Antibody variants against an archaeal exosome protein

Target, an exosome protein from Archaea: MGVHHLTWRVTASGLEDEILIARAISELIGSDELVEIEKTTSYYGSPIHLINATTKKNKLAIKSLAKLGNTNLDILISSLDERLDENNTLHFRIGLDELIRGDIVIVSSKDKSVKGQTKLEVYPGQSPMEEARSILKQAKVDIV

Starting antibody Fv, with heavy and light chains each numbered sequentially: VH: QVQLVQSGAELKKPGASVKLSCKASGYTFTSYFISWVKQATGQGLEWIGEIYPASGYPYYNEKFKGRATLTADKSTSTAYMELRSLRSEDSAVYFCARVTGFKYMDIWGTGTTVTVSS VL: DIQMTQSPSSLSASVGDRVTITCKASDHVSYNVAWYQQKPGQAPRLLISGTSKLETGVPSRFSGSGTGKDYTLTISSLQPEDFATYYCQQSDLGQWTFGGGTKVEIK

All structures here are modelled, and every effect on binding is a judgment computed from the predicted interface, not a measurement.

1. Problem: Heavy F102, in CDR-H3, rests against A22, R23 and S26 of a target helix. What does the swap F102G do to the starting design, our first reference? Solution: It is expected to reduce affinity sharply, and the antibody cannot be placed reliably. Glycine probably leaves the helix uncovered and makes the loop more flexible.

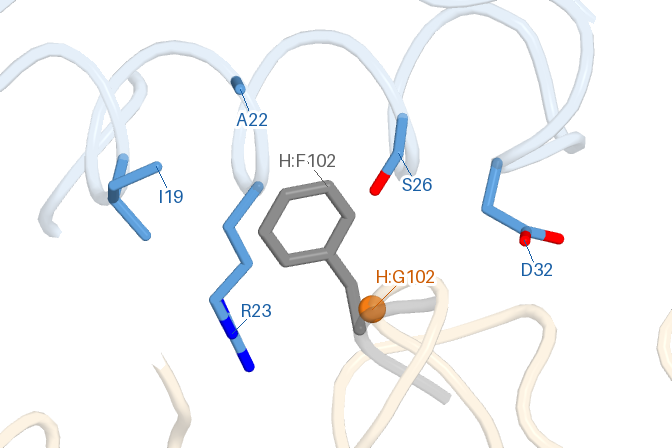
Heavy F102G is laid onto the reference pose near target A22, R23 and S26, with the old side chain gray, the new one orange and target residues blue. Here and below, any dashes link polar atoms that lie close in one sampled model; the description keeps to bonds found in a majority of the models.

2. Problem: Light G94, in CDR-L3, hydrogen-bonds through its backbone to target E27. How does G94Y fare? Solution: The calculation disfavors it, and the binding geometry becomes uncertain. A large ring may be hard to accommodate in the loop as it stands, though no contacts confirm this.

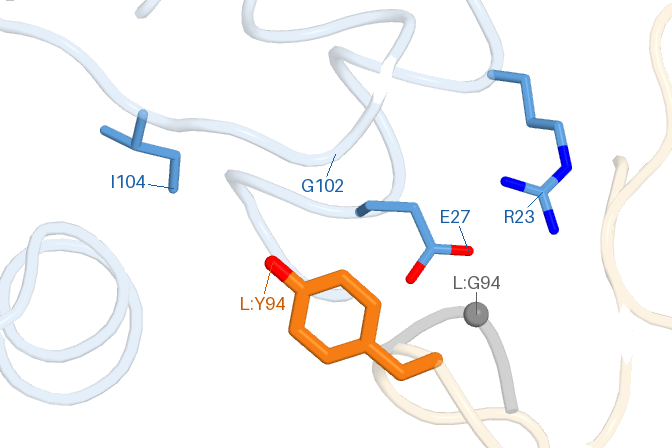
Light G94Y is shown with target R23 and E27.

3. Problem: Can glutamine take over the contacts of heavy F102 with target A22, R23 and S26, as F102Q? Solution: A large drop in affinity is predicted, with no dependable pose. A flexible, polar amide is presumably a poor substitute for a flat, nonpolar ring.

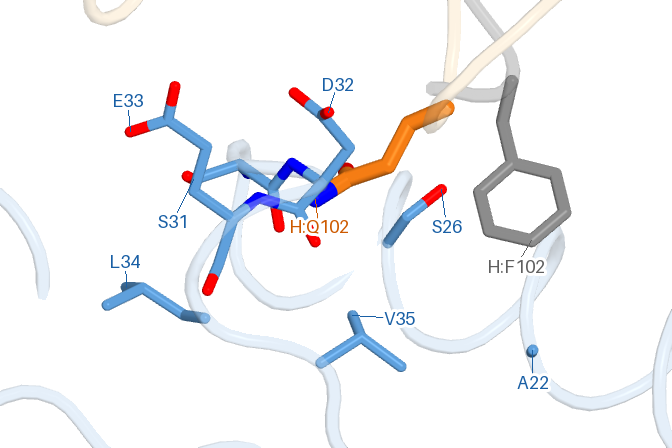
Heavy F102Q is overlaid on the reference pose near target A22, S26 and D32.

4. Problem: Light Y31, in CDR-L1, leans on target L60. What follows from Y31D? Solution: This swap is expected to enhance affinity, and the variant becomes the reference. Light D31 has no lasting contact with the target, but heavy F33 now reaches target I19 and light S30 meets target G30. The antibody may settle slightly differently without the ring, although the contacts do not fully explain the gain.

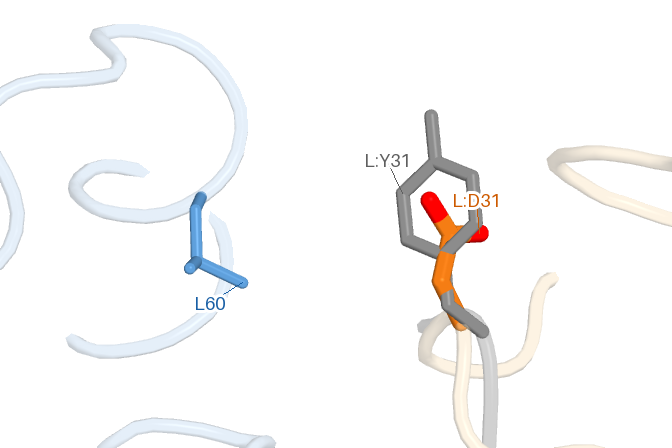
Light Y31D is shown beside target L60.

5. Problem: The backbone of light L93, in CDR-L3, forms a hydrogen bond with target E27. What is the effect of L93I? Solution: The variant is strongly disfavored by the calculation and has no trustworthy placement. Isoleucine branches right next to the backbone, which could distort the stretch of loop that holds E27.

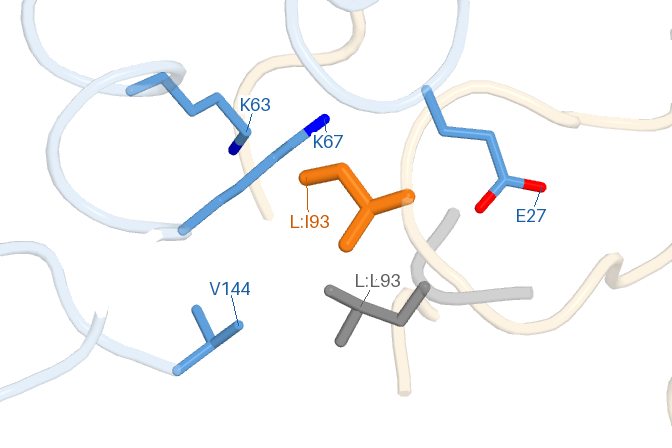
Light L93I appears with target E27, K63 and K67.

6. Problem: Heavy F102 still lies on target A22, R23 and S26. What happens when F102Y adds a hydroxyl to its ring? Solution: Predicted affinity falls steeply, and the model settles on no clear arrangement. The site may lack either room or a hydrogen-bond partner for the hydroxyl.

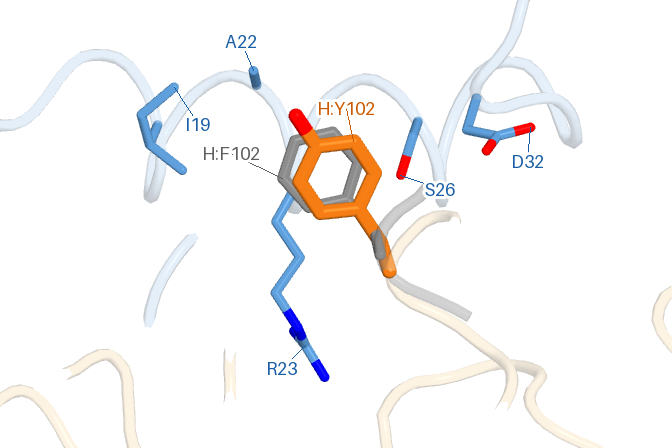
Heavy F102Y is drawn among target I19, A22, R23, S26 and D32.

7. Problem: Heavy K103, in CDR-H3, forms a salt bridge with target E27. How does K103R compare? Solution: It is expected to enhance affinity greatly and becomes the reference, retaining light Y31D. Heavy R103 bridges both E27 and D32 of the target and hydrogen-bonds to the side chain and backbone of target S26. Heavy F102 gains packing and a backbone hydrogen bond with target D32, and light H28 presses against target K63, while the two contacts gained in variant 4 disappear. Arginine's broad guanidinium group can serve several acceptors at once, which likely explains its advantage over lysine.

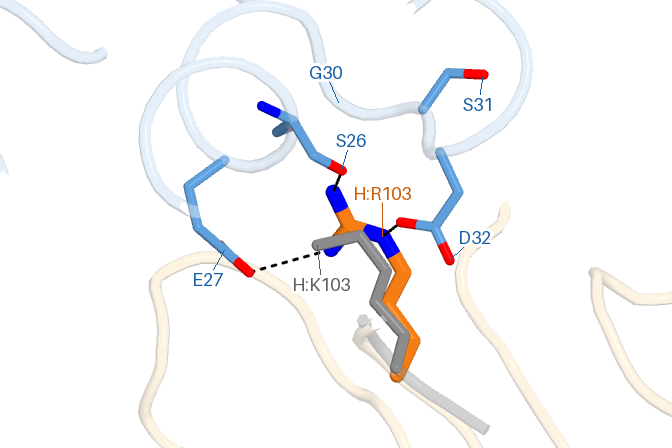
Heavy K103R is shown with target S26, E27 and D32.

8. Problem: Heavy Y57, in CDR-H2, covers target L20 and I100. What does Y57D do? Solution: The calculation weighs heavily against it and leaves the pose unresolved. A short, charged side chain probably cannot cover these hydrophobic residues, and burying it would mean stripping away its water.

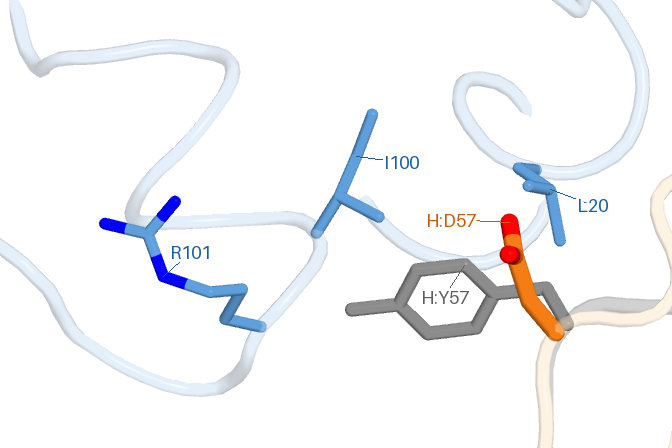
Heavy Y57D is laid onto the reference pose near target L20, I100 and R101.

9. Problem: In CDR-L1, light D27 has no consistent target contact, while light N32 hydrogen-bonds to the backbone of target G30. How does D27E+N32K fare? Solution: The pair is expected to reduce affinity greatly, and no reliable complex emerges. Lysine may be too long to preserve the bond to G30, but neither swap is tested alone.

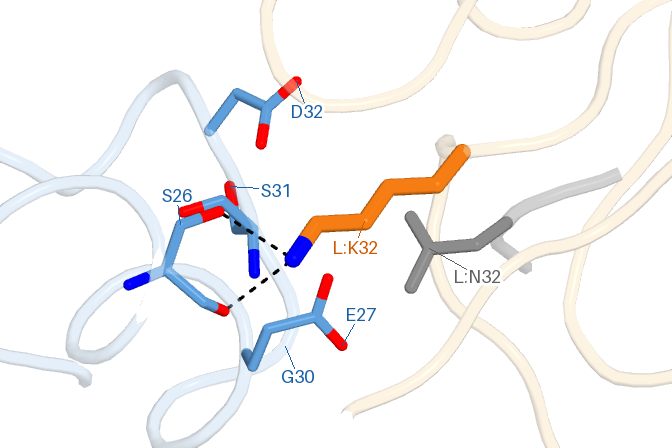
Light N32K is shown near target G30, S31 and D32.

10. Problem: Heavy Y59, in CDR-H2, lies against target R23 and hydrogen-bonds to the backbone of target I100, while the light G94 backbone binds target E27. What comes of heavy Y59E + light G94S? Solution: This variant is strongly disfavored by the calculation, its placement uncertain. Glutamate lacks both the ring and the donor hydroxyl of tyrosine, a plausible cost, though the serine could also contribute.

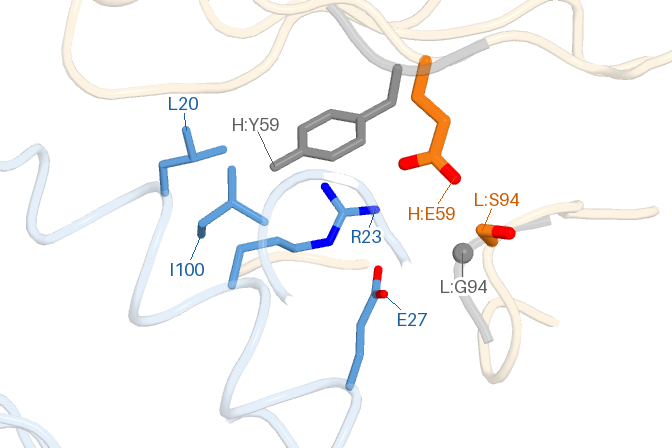
Heavy Y59E + light G94S is shown with target L20, R23, E27 and I100.

11. Problem: Heavy G101, in CDR-H3, only grazes target D32. What is the effect of G101W? Solution: Much weaker binding is predicted, without a credible pose. Tryptophan may crowd the interface, or the loop may need glycine's backbone freedom to position heavy F102 and R103.

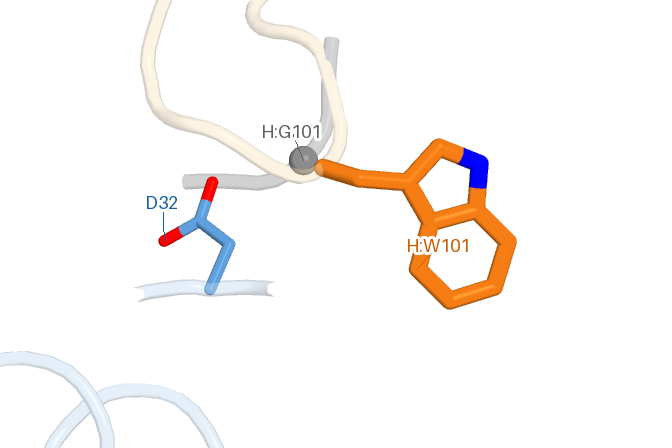
Heavy G101W is overlaid on the reference pose beside target D32.

12. Problem: Light L93 and G94 both hydrogen-bond through their backbones to target E27, and L93 also touches target K67. What does L93M+G94Y do? Solution: The calculation favors the pair, which joins light Y31D and heavy K103R in a new reference. Light M93 lies against E27, giving up the earlier contacts at that position. Light Y94 keeps its backbone bond to E27, and both packs against and hydrogen-bonds to target R23. Two salt bridges go, heavy E50 with target R23 and heavy R103 with target E27, but so does a close approach of like charges between light D92 and E27. G94Y alone was disfavored in variant 2, so flexible methionine may help the ring fit. However, the reference has also changed since then, and neither swap can take sole credit.

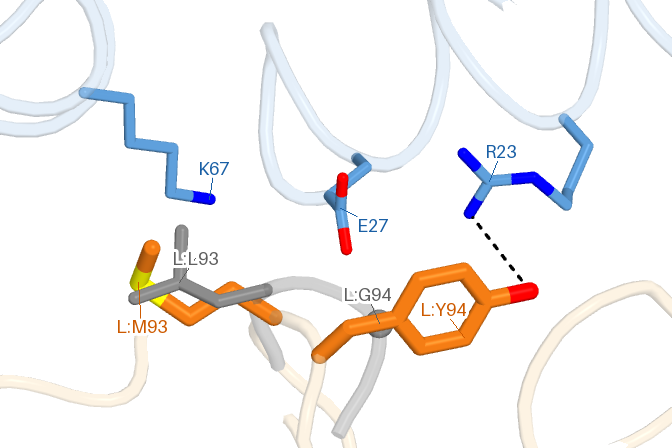
Light L93M+G94Y is shown with target R23, E27 and K67.

13. Problem: Heavy F102 now contacts target I19, A22, R23, S26 and D32, and its backbone hydrogen-bonds to D32. How does F102D fare? Solution: It is expected to reduce affinity severely, and the pose is left in doubt. Aspartate likely forfeits the ring's packing while bringing a negative charge close to target D32.

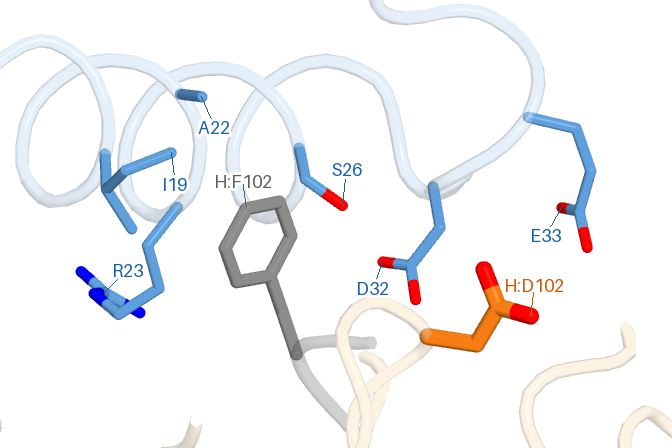
Heavy F102D is laid onto the reference pose near target I19, R23, S26 and D32.

14. Problem: Light M93 rests on target E27. What follows from M93R? Solution: The swap is heavily disfavored by the calculation, with no convincing pose. Although arginine could in principle pair with E27, target K63 and K67 are nearby and may repel it.

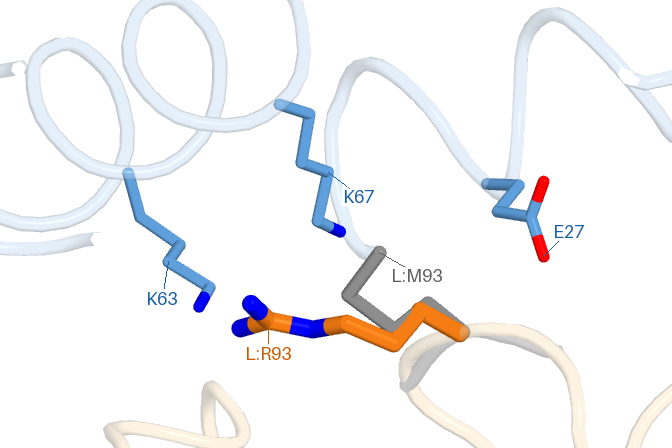
Light M93R is overlaid on the reference pose near target E27, K63 and K67.

15. Problem: Light D92, in CDR-L3, forms a salt bridge with target K67. What does D92S do? Solution: Predicted affinity drops a long way, and the antibody's position becomes unreliable. Neutral serine cannot make a salt bridge, which suggests that this charge pair helps anchor the light chain.

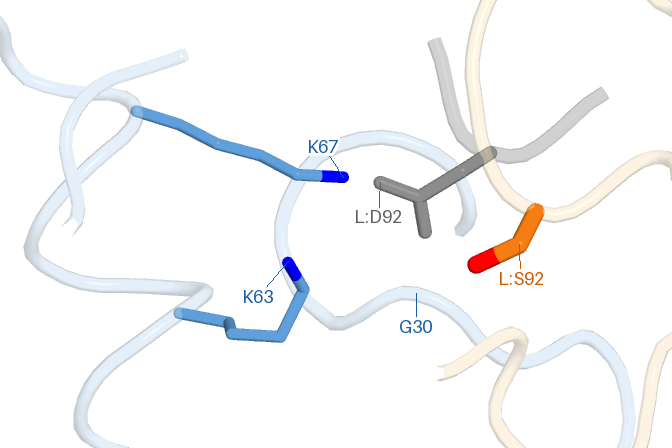
Light D92S appears with target G30, K63 and K67.

16. Problem: Heavy Y52, in CDR-H2, contacts target D17, I19 and L20, while heavy F102 spans target I19, A22, R23, S26 and D32. What is the result of Y52K+F102W? Solution: A large loss of affinity is expected, and no well-defined complex results. Lysine may cover the hydrophobic residues poorly and tryptophan may be too big, but their effects cannot be separated.

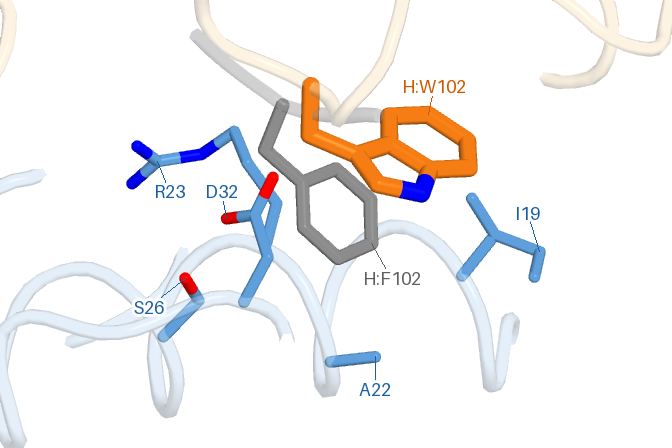
Heavy F102W is shown among target I19, A22, R23, S26 and D32.

The best design overall is variant 12, which carries heavy K103R and light Y31D+L93M+G94Y. The calculation favors it by a wide margin over the start and models its interface with confidence.

Final sequence: VH: QVQLVQSGAELKKPGASVKLSCKASGYTFTSYFISWVKQATGQGLEWIGEIYPASGYPYYNEKFKGRATLTADKSTSTAYMELRSLRSEDSAVYFCARVTGFRYMDIWGTGTTVTVSS VL: DIQMTQSPSSLSASVGDRVTITCKASDHVSDNVAWYQQKPGQAPRLLISGTSKLETGVPSRFSGSGTGKDYTLTISSLQPEDFATYYCQQSDMYQWTFGGGTKVEIK

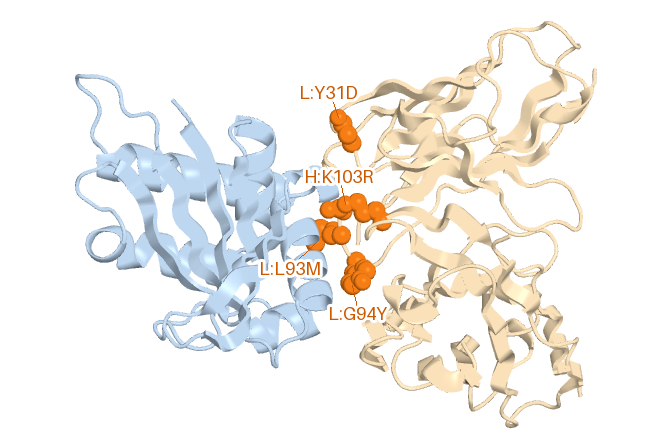
The whole final complex is shown with the target pale blue, the antibody pale orange and the changed side chains as orange spheres.

For this target, the predictions favor aromatic cover over I19, L20, A22, R23 and I100, supplied by heavy F33, Y52, Y57, Y59 and F102. Heavy 102 appears to need phenylalanine specifically, since even tyrosine is strongly disfavored. Beside it, they favor arginine at heavy 103 to engage target S26 and D32, and glycine over tryptophan at heavy 101.

On the light chain, the favored design sets acidic D92 against target K67, with light D27 also pairing with target K63. Light N32 bonds to the backbone of target G30, and light M93 and Y94 together hold target E27 and R23. At light 31, aspartate is preferred to tyrosine despite making no steady contact.

The predictions argue against trading the heavy-chain rings for charged side chains, placing isoleucine or arginine at light 93, and removing the charge at light 92. They also caution that a swap such as light G94Y can depend on the residues around it.